Target, flagellar protein FlgN from Campylobacterales: MLHHYLQSAINDLRSLLAITRQDIEDIKEAKHQIIFSRTKTKDDLIASFENKKSLIDHEILKLTKERPETSLGDLLDQEATVLLGELRESLEDLKEENRRYARMVLAVSEFYNSLLERLLPPQTQDYSGKKHAPSSFLTLEA

Starting nanobody, numbered sequentially along the chain: QVQLQESGGGLVQPGGSLRLSCAASGTISSFYNMGWYRQAPGKERELVASILIFGATAYAESVEGRFTISRDNVKNTLYLQMNSLKPEDTAMYYCRDMFDSSWGQGTQVTVSS

In silico complex, binder last:
Amino acid sequence: MLHHYLQSAINDLRSLLAITRQDIEDIKEAKHQIIFSRTKTKDDLIASFENKKSLIDHEILKLTKERPETSLGDLLDQEATVLLGELRESLEDLKEENRRYARMVLAVSEFYNSLLERLLPPQTQDYSGKKHAPSSFLTLEA
Amino acid sequence: QVQLQESGGGLVQPGGSLRLSCAASGTISSFYNMGWYRQAPGKERELVASILIFGATAYAESVEGRFTISRDNVKNTLYLQMNSLKPEDTAMYYCRDMFDSSWGQGTQVTVSS
Repeated sequence: MLHHYLQSAINDLRSLLAITRQDIEDIKEAKHQIIFSRTKTKDDLIASFENKKSLIDHEILKLTKERPETSLGDLLDQEATVLLGELRESLEDLKEENRRYARMVLAVSEFYNSLLERLLPPQTQDYSGKKHAPSSFLTLEA
Repeated sequence: QVQLQESGGGLVQPGGSLRLSCAASGTISSFYNMGWYRQAPGKERELVASILIFGATAYAESVEGRFTISRDNVKNTLYLQMNSLKPEDTAMYYCRDMFDSSWGQGTQVTVSS
């Protein structure tokens, strides 16, 4: 059970990583429609991974409750230990690529907002797109 | 490789509350498997509370319902909220990465009238 959940979580993270890397390449080439076409797939993978997080923690909790003074290194077999290491690495890789993608999205959004401020009167200063996806970027294309 | 510093211990009356803190002084990985342990004089060290990789918590039966473990990933700090303290809770308290073999100096909790 635990090994299956670990492997499935790793597969979800690897798929998310591949999509994020493709989004990074596509944003460099202004392929915004292709990026948006992958949003549903990313959302489904995130939901799948969230489910696996809950299942993995539950299995580890069962092991820890049975032998509370024993370290996790001694409770887990070698395969589970290796899979946990791969999971950590995959999660850190995804976090780094997500930060990189977010910086690129923000930079593109800030460029267009700066250009608009030079061309339009300052009365449009209620915009604040720094915390989320650049939805203002999409409305400009309409 | 992360050094941990426990704090927040002290002397408290039965029924009182304390919050222990565990500050990390290095880079922390993308998730934790962290625990609070305690050792009373003449007894073995025991796991009291833990947060697992993705946030599930576990408690020793002797403290369940009275103690709450939590973490603040922004501050890199692990907490143990201890309510309804009993004389039996008197011990040196330690935080630790559950895979790591190293121990800090701990923080003393003393529950007496």

All structures and binding outcomes here were computed, not measured.

## Variant 1: position 54

Following F54P, the binder was predicted to bind far more weakly than the parent sequence, meaning the best design so far. In CDR2, Phe54 had rested against target Phe49, Lys53, Ile56, Asp57 and Leu87, and its backbone had hydrogen-bonded to Asp57. The variant could not be placed reliably. Proline lacks both an aromatic ring and a backbone NH, and either loss may have mattered.

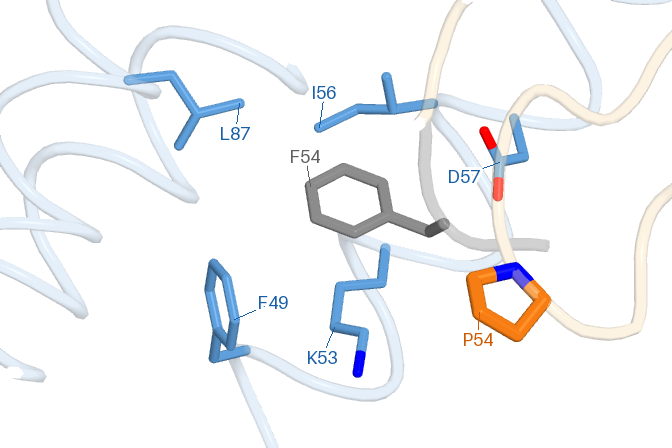
F54P overlaid on the parent's pose near target Phe49, Lys53 and Asp57, with the old side chain gray, the new one orange and target residues blue. Only one of the repeated predictions is pictured each time, with dashes for its possible hydrogen bonds; the text follows the consensus of the predictions, so the two can differ.

## Variant 2: positions 31, 53 and 54

F31Y, I53L and F54L yielded a binder expected to grip the target much less firmly. Phe31 in CDR1 had contacted target Arg88 and Leu91, and Ile53 had met target Ile60 and Leu84. No dependable binding geometry emerged. Leucine might have underfilled the space left by Phe54, but no single substitution could be blamed.

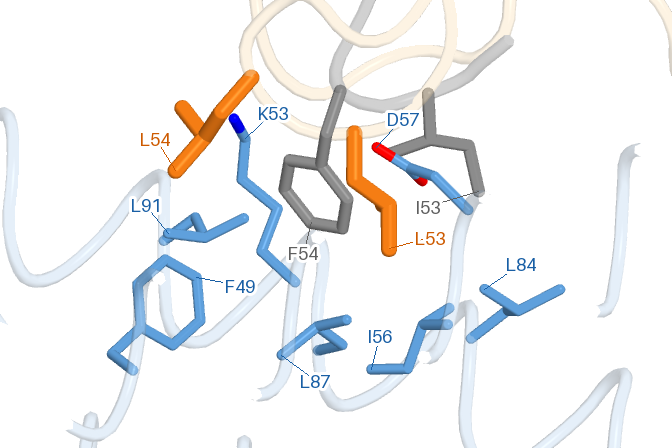
F54L and I53L near target Phe49, Ile56, Asp57 and Leu84.

## Variant 3: positions 52 and 54

After L52F and F54L, the modelled complex was far less stable. Leu52 in CDR2 had lain against target Asp57, Ile60 and Leu61, and the variant's position was again uncertain. Crowding at 52 and the missing ring at 54 were both plausible causes.

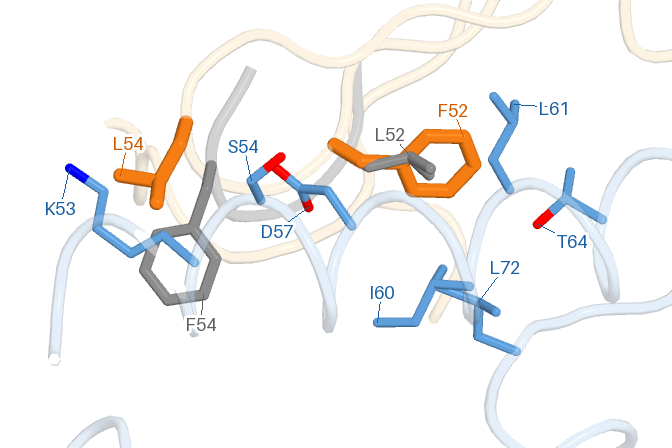
F54L and L52F overlaid on the parent's pose near target Lys53, Asp57, Ile60 and Leu61.

## Variant 4: position 52

With L52G, predicted binding was stronger, and this variant became the parent sequence. Where leucine had pressed against the target, glycine only grazed its Asp57 and Leu61. Less contact was therefore no handicap: removing the side chain may have let CDR2 settle more comfortably against the helix.

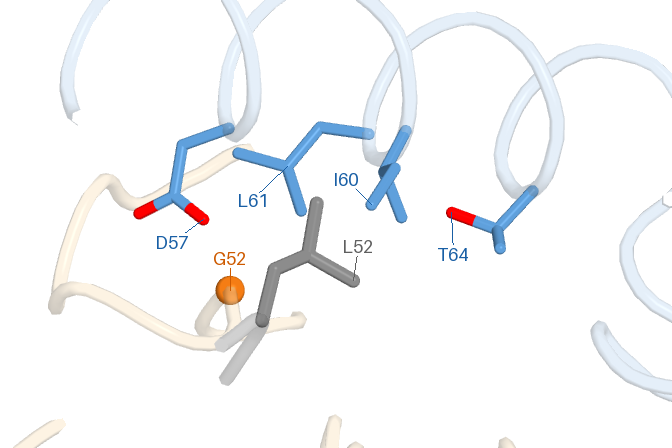
L52G beside target Asp57, Ile60, Leu61 and Thr64.

## Variant 5: positions 59 and 98

Y59P and M98Q gave a firmer predicted grip, and both were carried forward. Position 59 in CDR2 made no lasting target contact before or after. In CDR3, Gln98 kept methionine's backbone hydrogen bond with target Leu72 but lost its packing on target Thr64. These contacts did not explain the gain.

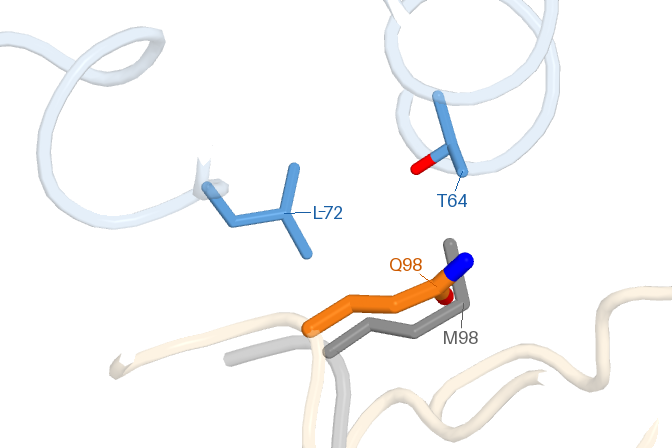
M98Q beside target Thr64 and Leu72.

## Variant 6: position 57

Following T57I, the computed complex was about equally stable, so the parent sequence stayed. Either side chain at this CDR2 position merely brushed target Leu61, probably leaving the added hydrophobic surface little to bury. Elsewhere, binder Gln98 gained packing on target Leu72, while Phe99 lost its backbone hydrogen bond with target Gly73.

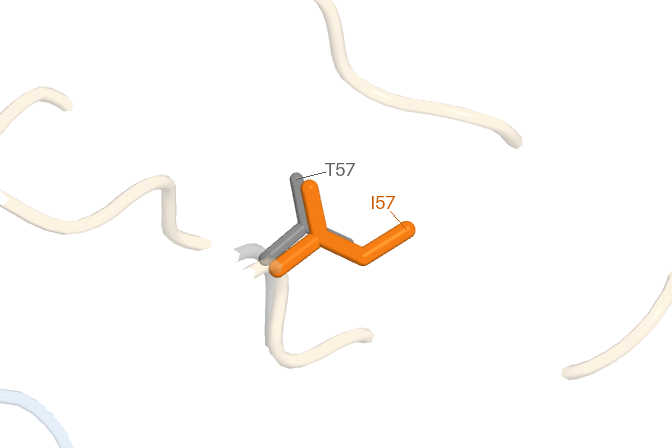
T57I, with no target residue near enough to draw.

## Variant 7: positions 31, 50 and 52

After F31Y, S50D and G52R, the binder was predicted to bind much more weakly. Phe31 had packed against target Leu87, Arg88 and Leu91, while Ser50 and Gly52 had skimmed the helix around target Leu61. The variant found no convincing placement. Larger, charged side chains near that leucine may have been hard to accommodate.

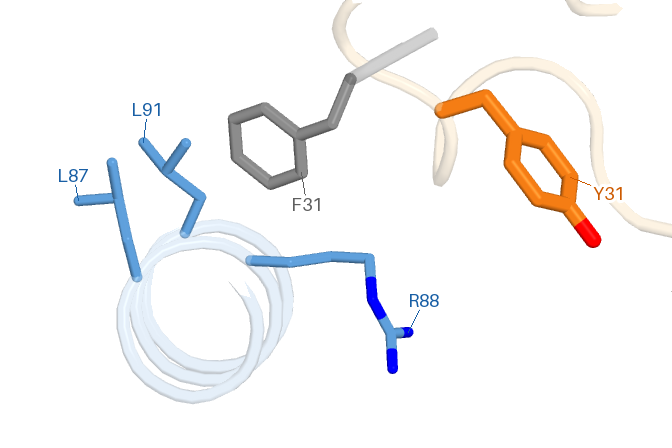
F31Y beside target Leu87, Arg88 and Leu91.

## Variant 8: positions 33 and 99

N33Y and F99N produced a binder with a far looser expected grip. Asn33 in CDR1 had contacted target Leu72; tyrosine also reached target Asp57, Ile60 and Leu61, hydrogen-bonding to the aspartate. In CDR3, Asn99 still met target Leu72 but lacked Phe99's backbone bond with Gly73. Binder Ile53 also left target Ile60. Excess bulk at 33 or the loss of a hydrophobic ring at 99 could have outweighed the new contacts.

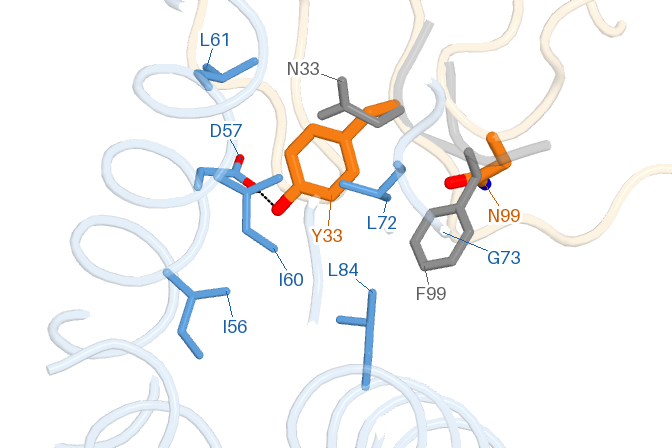
N33Y and F99N near target Asp57, Ile60, Leu61, Leu72 and Gly73.

## Variant 9: positions 56 and 101

With A56Y and S101M, predicted stability was essentially unchanged, and neither was kept. Tyr56 in CDR2 preserved alanine's backbone bond to target Asp57 and added packing on target Lys53 and Ser54. Met101 in CDR3 leaned on target Ser71, which serine had only brushed. Losses elsewhere, including binder Arg96's hydrogen bond to target Glu69, may have offset these gains.

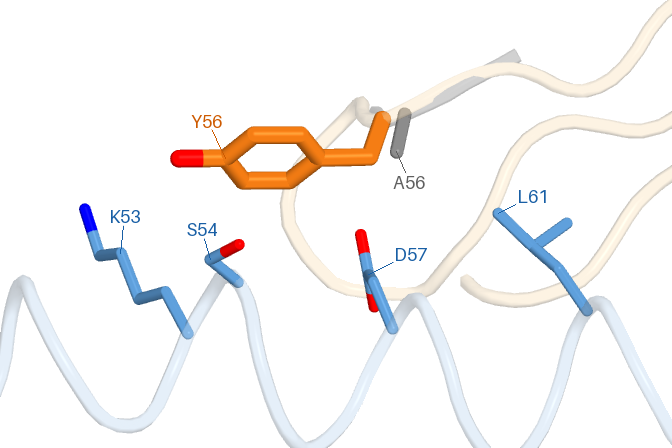
A56Y beside target Lys53, Ser54, Asp57 and Leu61.

## Variant 10: positions 55 and 96

Following G55T and R96S, computed binding was far weaker. Thr55 in CDR2 retained glycine's backbone bond to target Asp57. Arg96 in CDR3 had hydrogen-bonded to the backbone of target Pro68 and Glu69, whereas the much shorter serine made no sustained contact. That loss was a likely cause, although replacing a flexible glycine could also have strained CDR2.

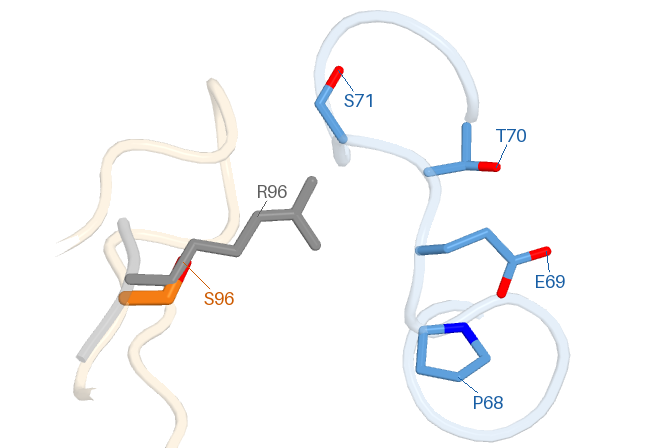
R96S beside target Pro68, Glu69, Thr70 and Ser71.

## Variant 11: position 31

F31Y alone yielded a binder predicted to grip about as firmly as the parent sequence, which was retained. Tyrosine kept the packing on target Arg88 and Leu91, lost Leu87, and gained a backbone hydrogen bond involving Arg88. Either ring seemed acceptable, suggesting that the accompanying substitutions drove the declines in variants 2 and 7.

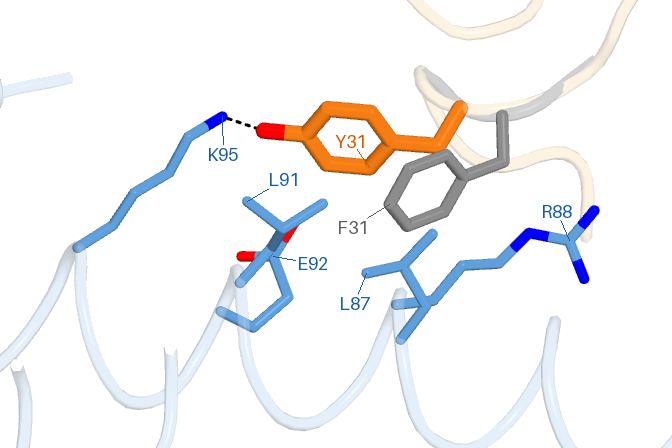
F31Y near target Leu87, Arg88, Leu91 and Glu92.

## Variant 12: positions 30 and 52

After S30G and G52L, the complex was expected to be much less stable. Position 30 in CDR1 had only marginal contact either way. The restored Leu52 packed on target Asp57 and Leu61, but binder Gly55 lost its bond to Asp57, and framework Tyr37 and Leu47 lost their hydrogen bond and packing, respectively, with target Pro68. Together with variant 4, this suggested that bulk at 52 disturbed the wider fit, though S30G may have contributed.

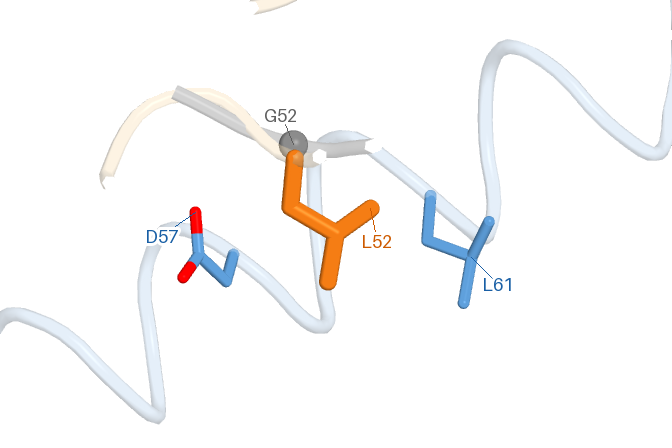
G52L beside target Asp57 and Leu61.

## Variant 13: positions 55, 99 and 101

With G55Y, F99H and S101R, predicted binding fell sharply. Tyr55 kept the backbone bond to target Asp57, and Arg101 formed a new salt bridge with target Asp74. His99 stayed against target Leu72 but lost the bond with Gly73. That bond had also vanished harmlessly in variant 6, so greater polarity at 99 or the loss of Gly55 seemed a likelier explanation.

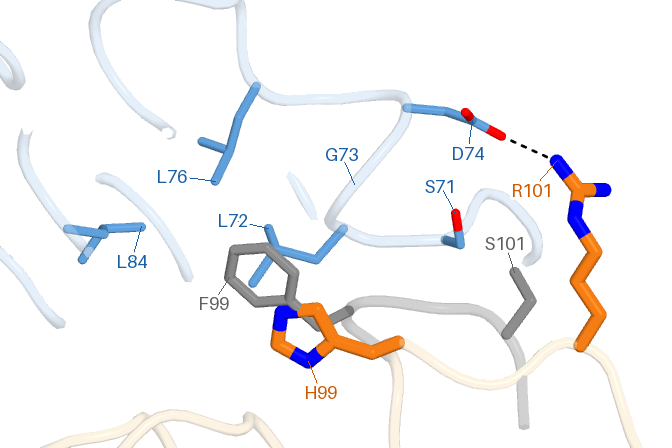
F99H and S101R near target Ser71, Leu72, Gly73 and Asp74.

## Variant 14: positions 31, 53 and 101

F31Y, I53Y and S101P left the modelled grip about the same, and none was adopted. Tyr31 no longer held the target, while Tyr53 kept its backbone bond to target Asp57 and traded packing on Ile60 for Leu91. Pro101, like serine, only skimmed target Ser71. The new ring at 53 may have covered for the contact lost at 31.

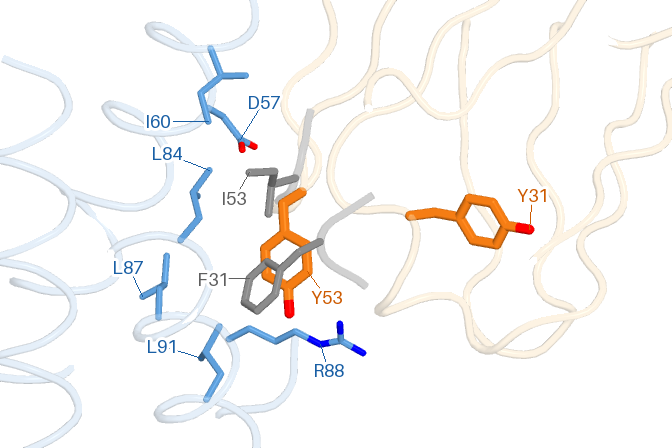
I53Y and F31Y near target Asp57, Ile60, Arg88 and Leu91.

## Variant 15: positions 28, 32 and 33

Following I28L, Y32N and N33V, all in CDR1, the predicted complex was more stable, and all three were kept. Positions 28 and 32 made no persistent target contact before or after. Val33 preserved asparagine's contact with target Leu72 and added target Ile60, which binder Ile53 released. A compact hydrophobic side chain plausibly suited these nonpolar neighbors, although its effect was not isolated.

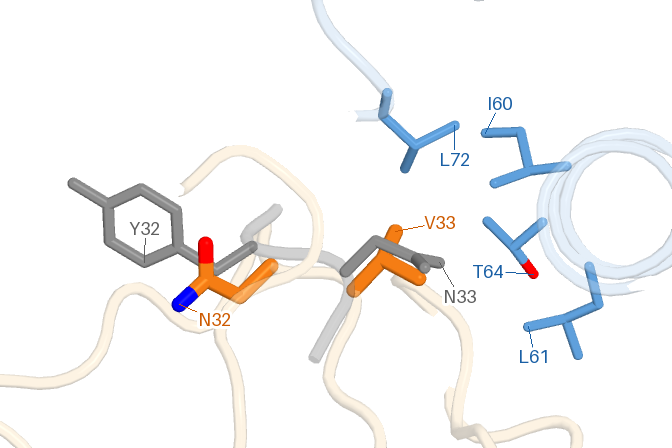
N33V and Y32N near target Ile60, Leu61, Thr64 and Leu72.

## What the predictions favored

The best design combined I28L, Y32N, N33V, L52G, Y59P and M98Q. Its interface was modelled with confidence, and its predicted binding was far stronger than that of the starting nanobody.

Final sequence: QVQLQESGGGLVQPGGSLRLSCAASGTLSSFNVMGWYRQAPGKERELVASIGIFGATAPAESVEGRFTISRDNVKNTLYLQMNSLKPEDTAMYYCRDQFDSSWGQGTQVTVSS

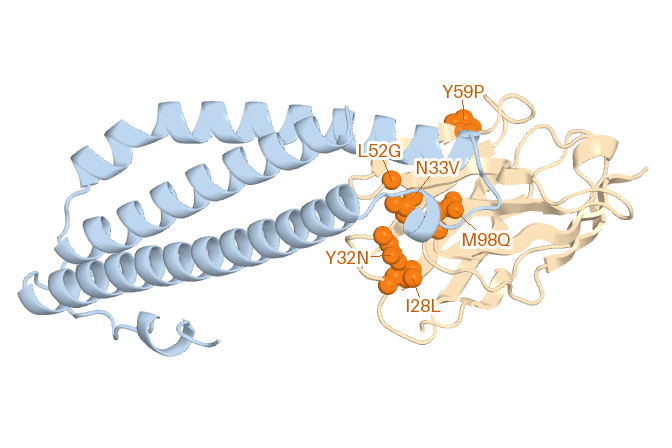
The final complex, with the target pale blue, the binder pale orange and side chains that differ from the start as orange spheres.

The predictions favored a CDR2 whose backbone at positions 53 to 56 hydrogen-bonded to target Asp57, with glycine at 52 and phenylalanine at 54 against target Lys53 and Leu87. An aromatic ring at binder position 31 suited target Arg88 and Leu91, and a small hydrophobic residue at 33 appeared to suit target Ile60 and Leu72. Binder Gln98 and Phe99 held the target loop around Leu72, while framework Tyr37 and Leu47 met target Pro68.

The changes to avoid were proline at binder position 54 and bulk at 52. Leucine at 54, polar residues at 99, and replacements of Gly55 or Arg96 also accompanied large predicted losses, though only in combination with other substitutions. Overall, the predictions favored a comfortable fit along the target's helices and loop, and extra contacts did not reliably improve on it.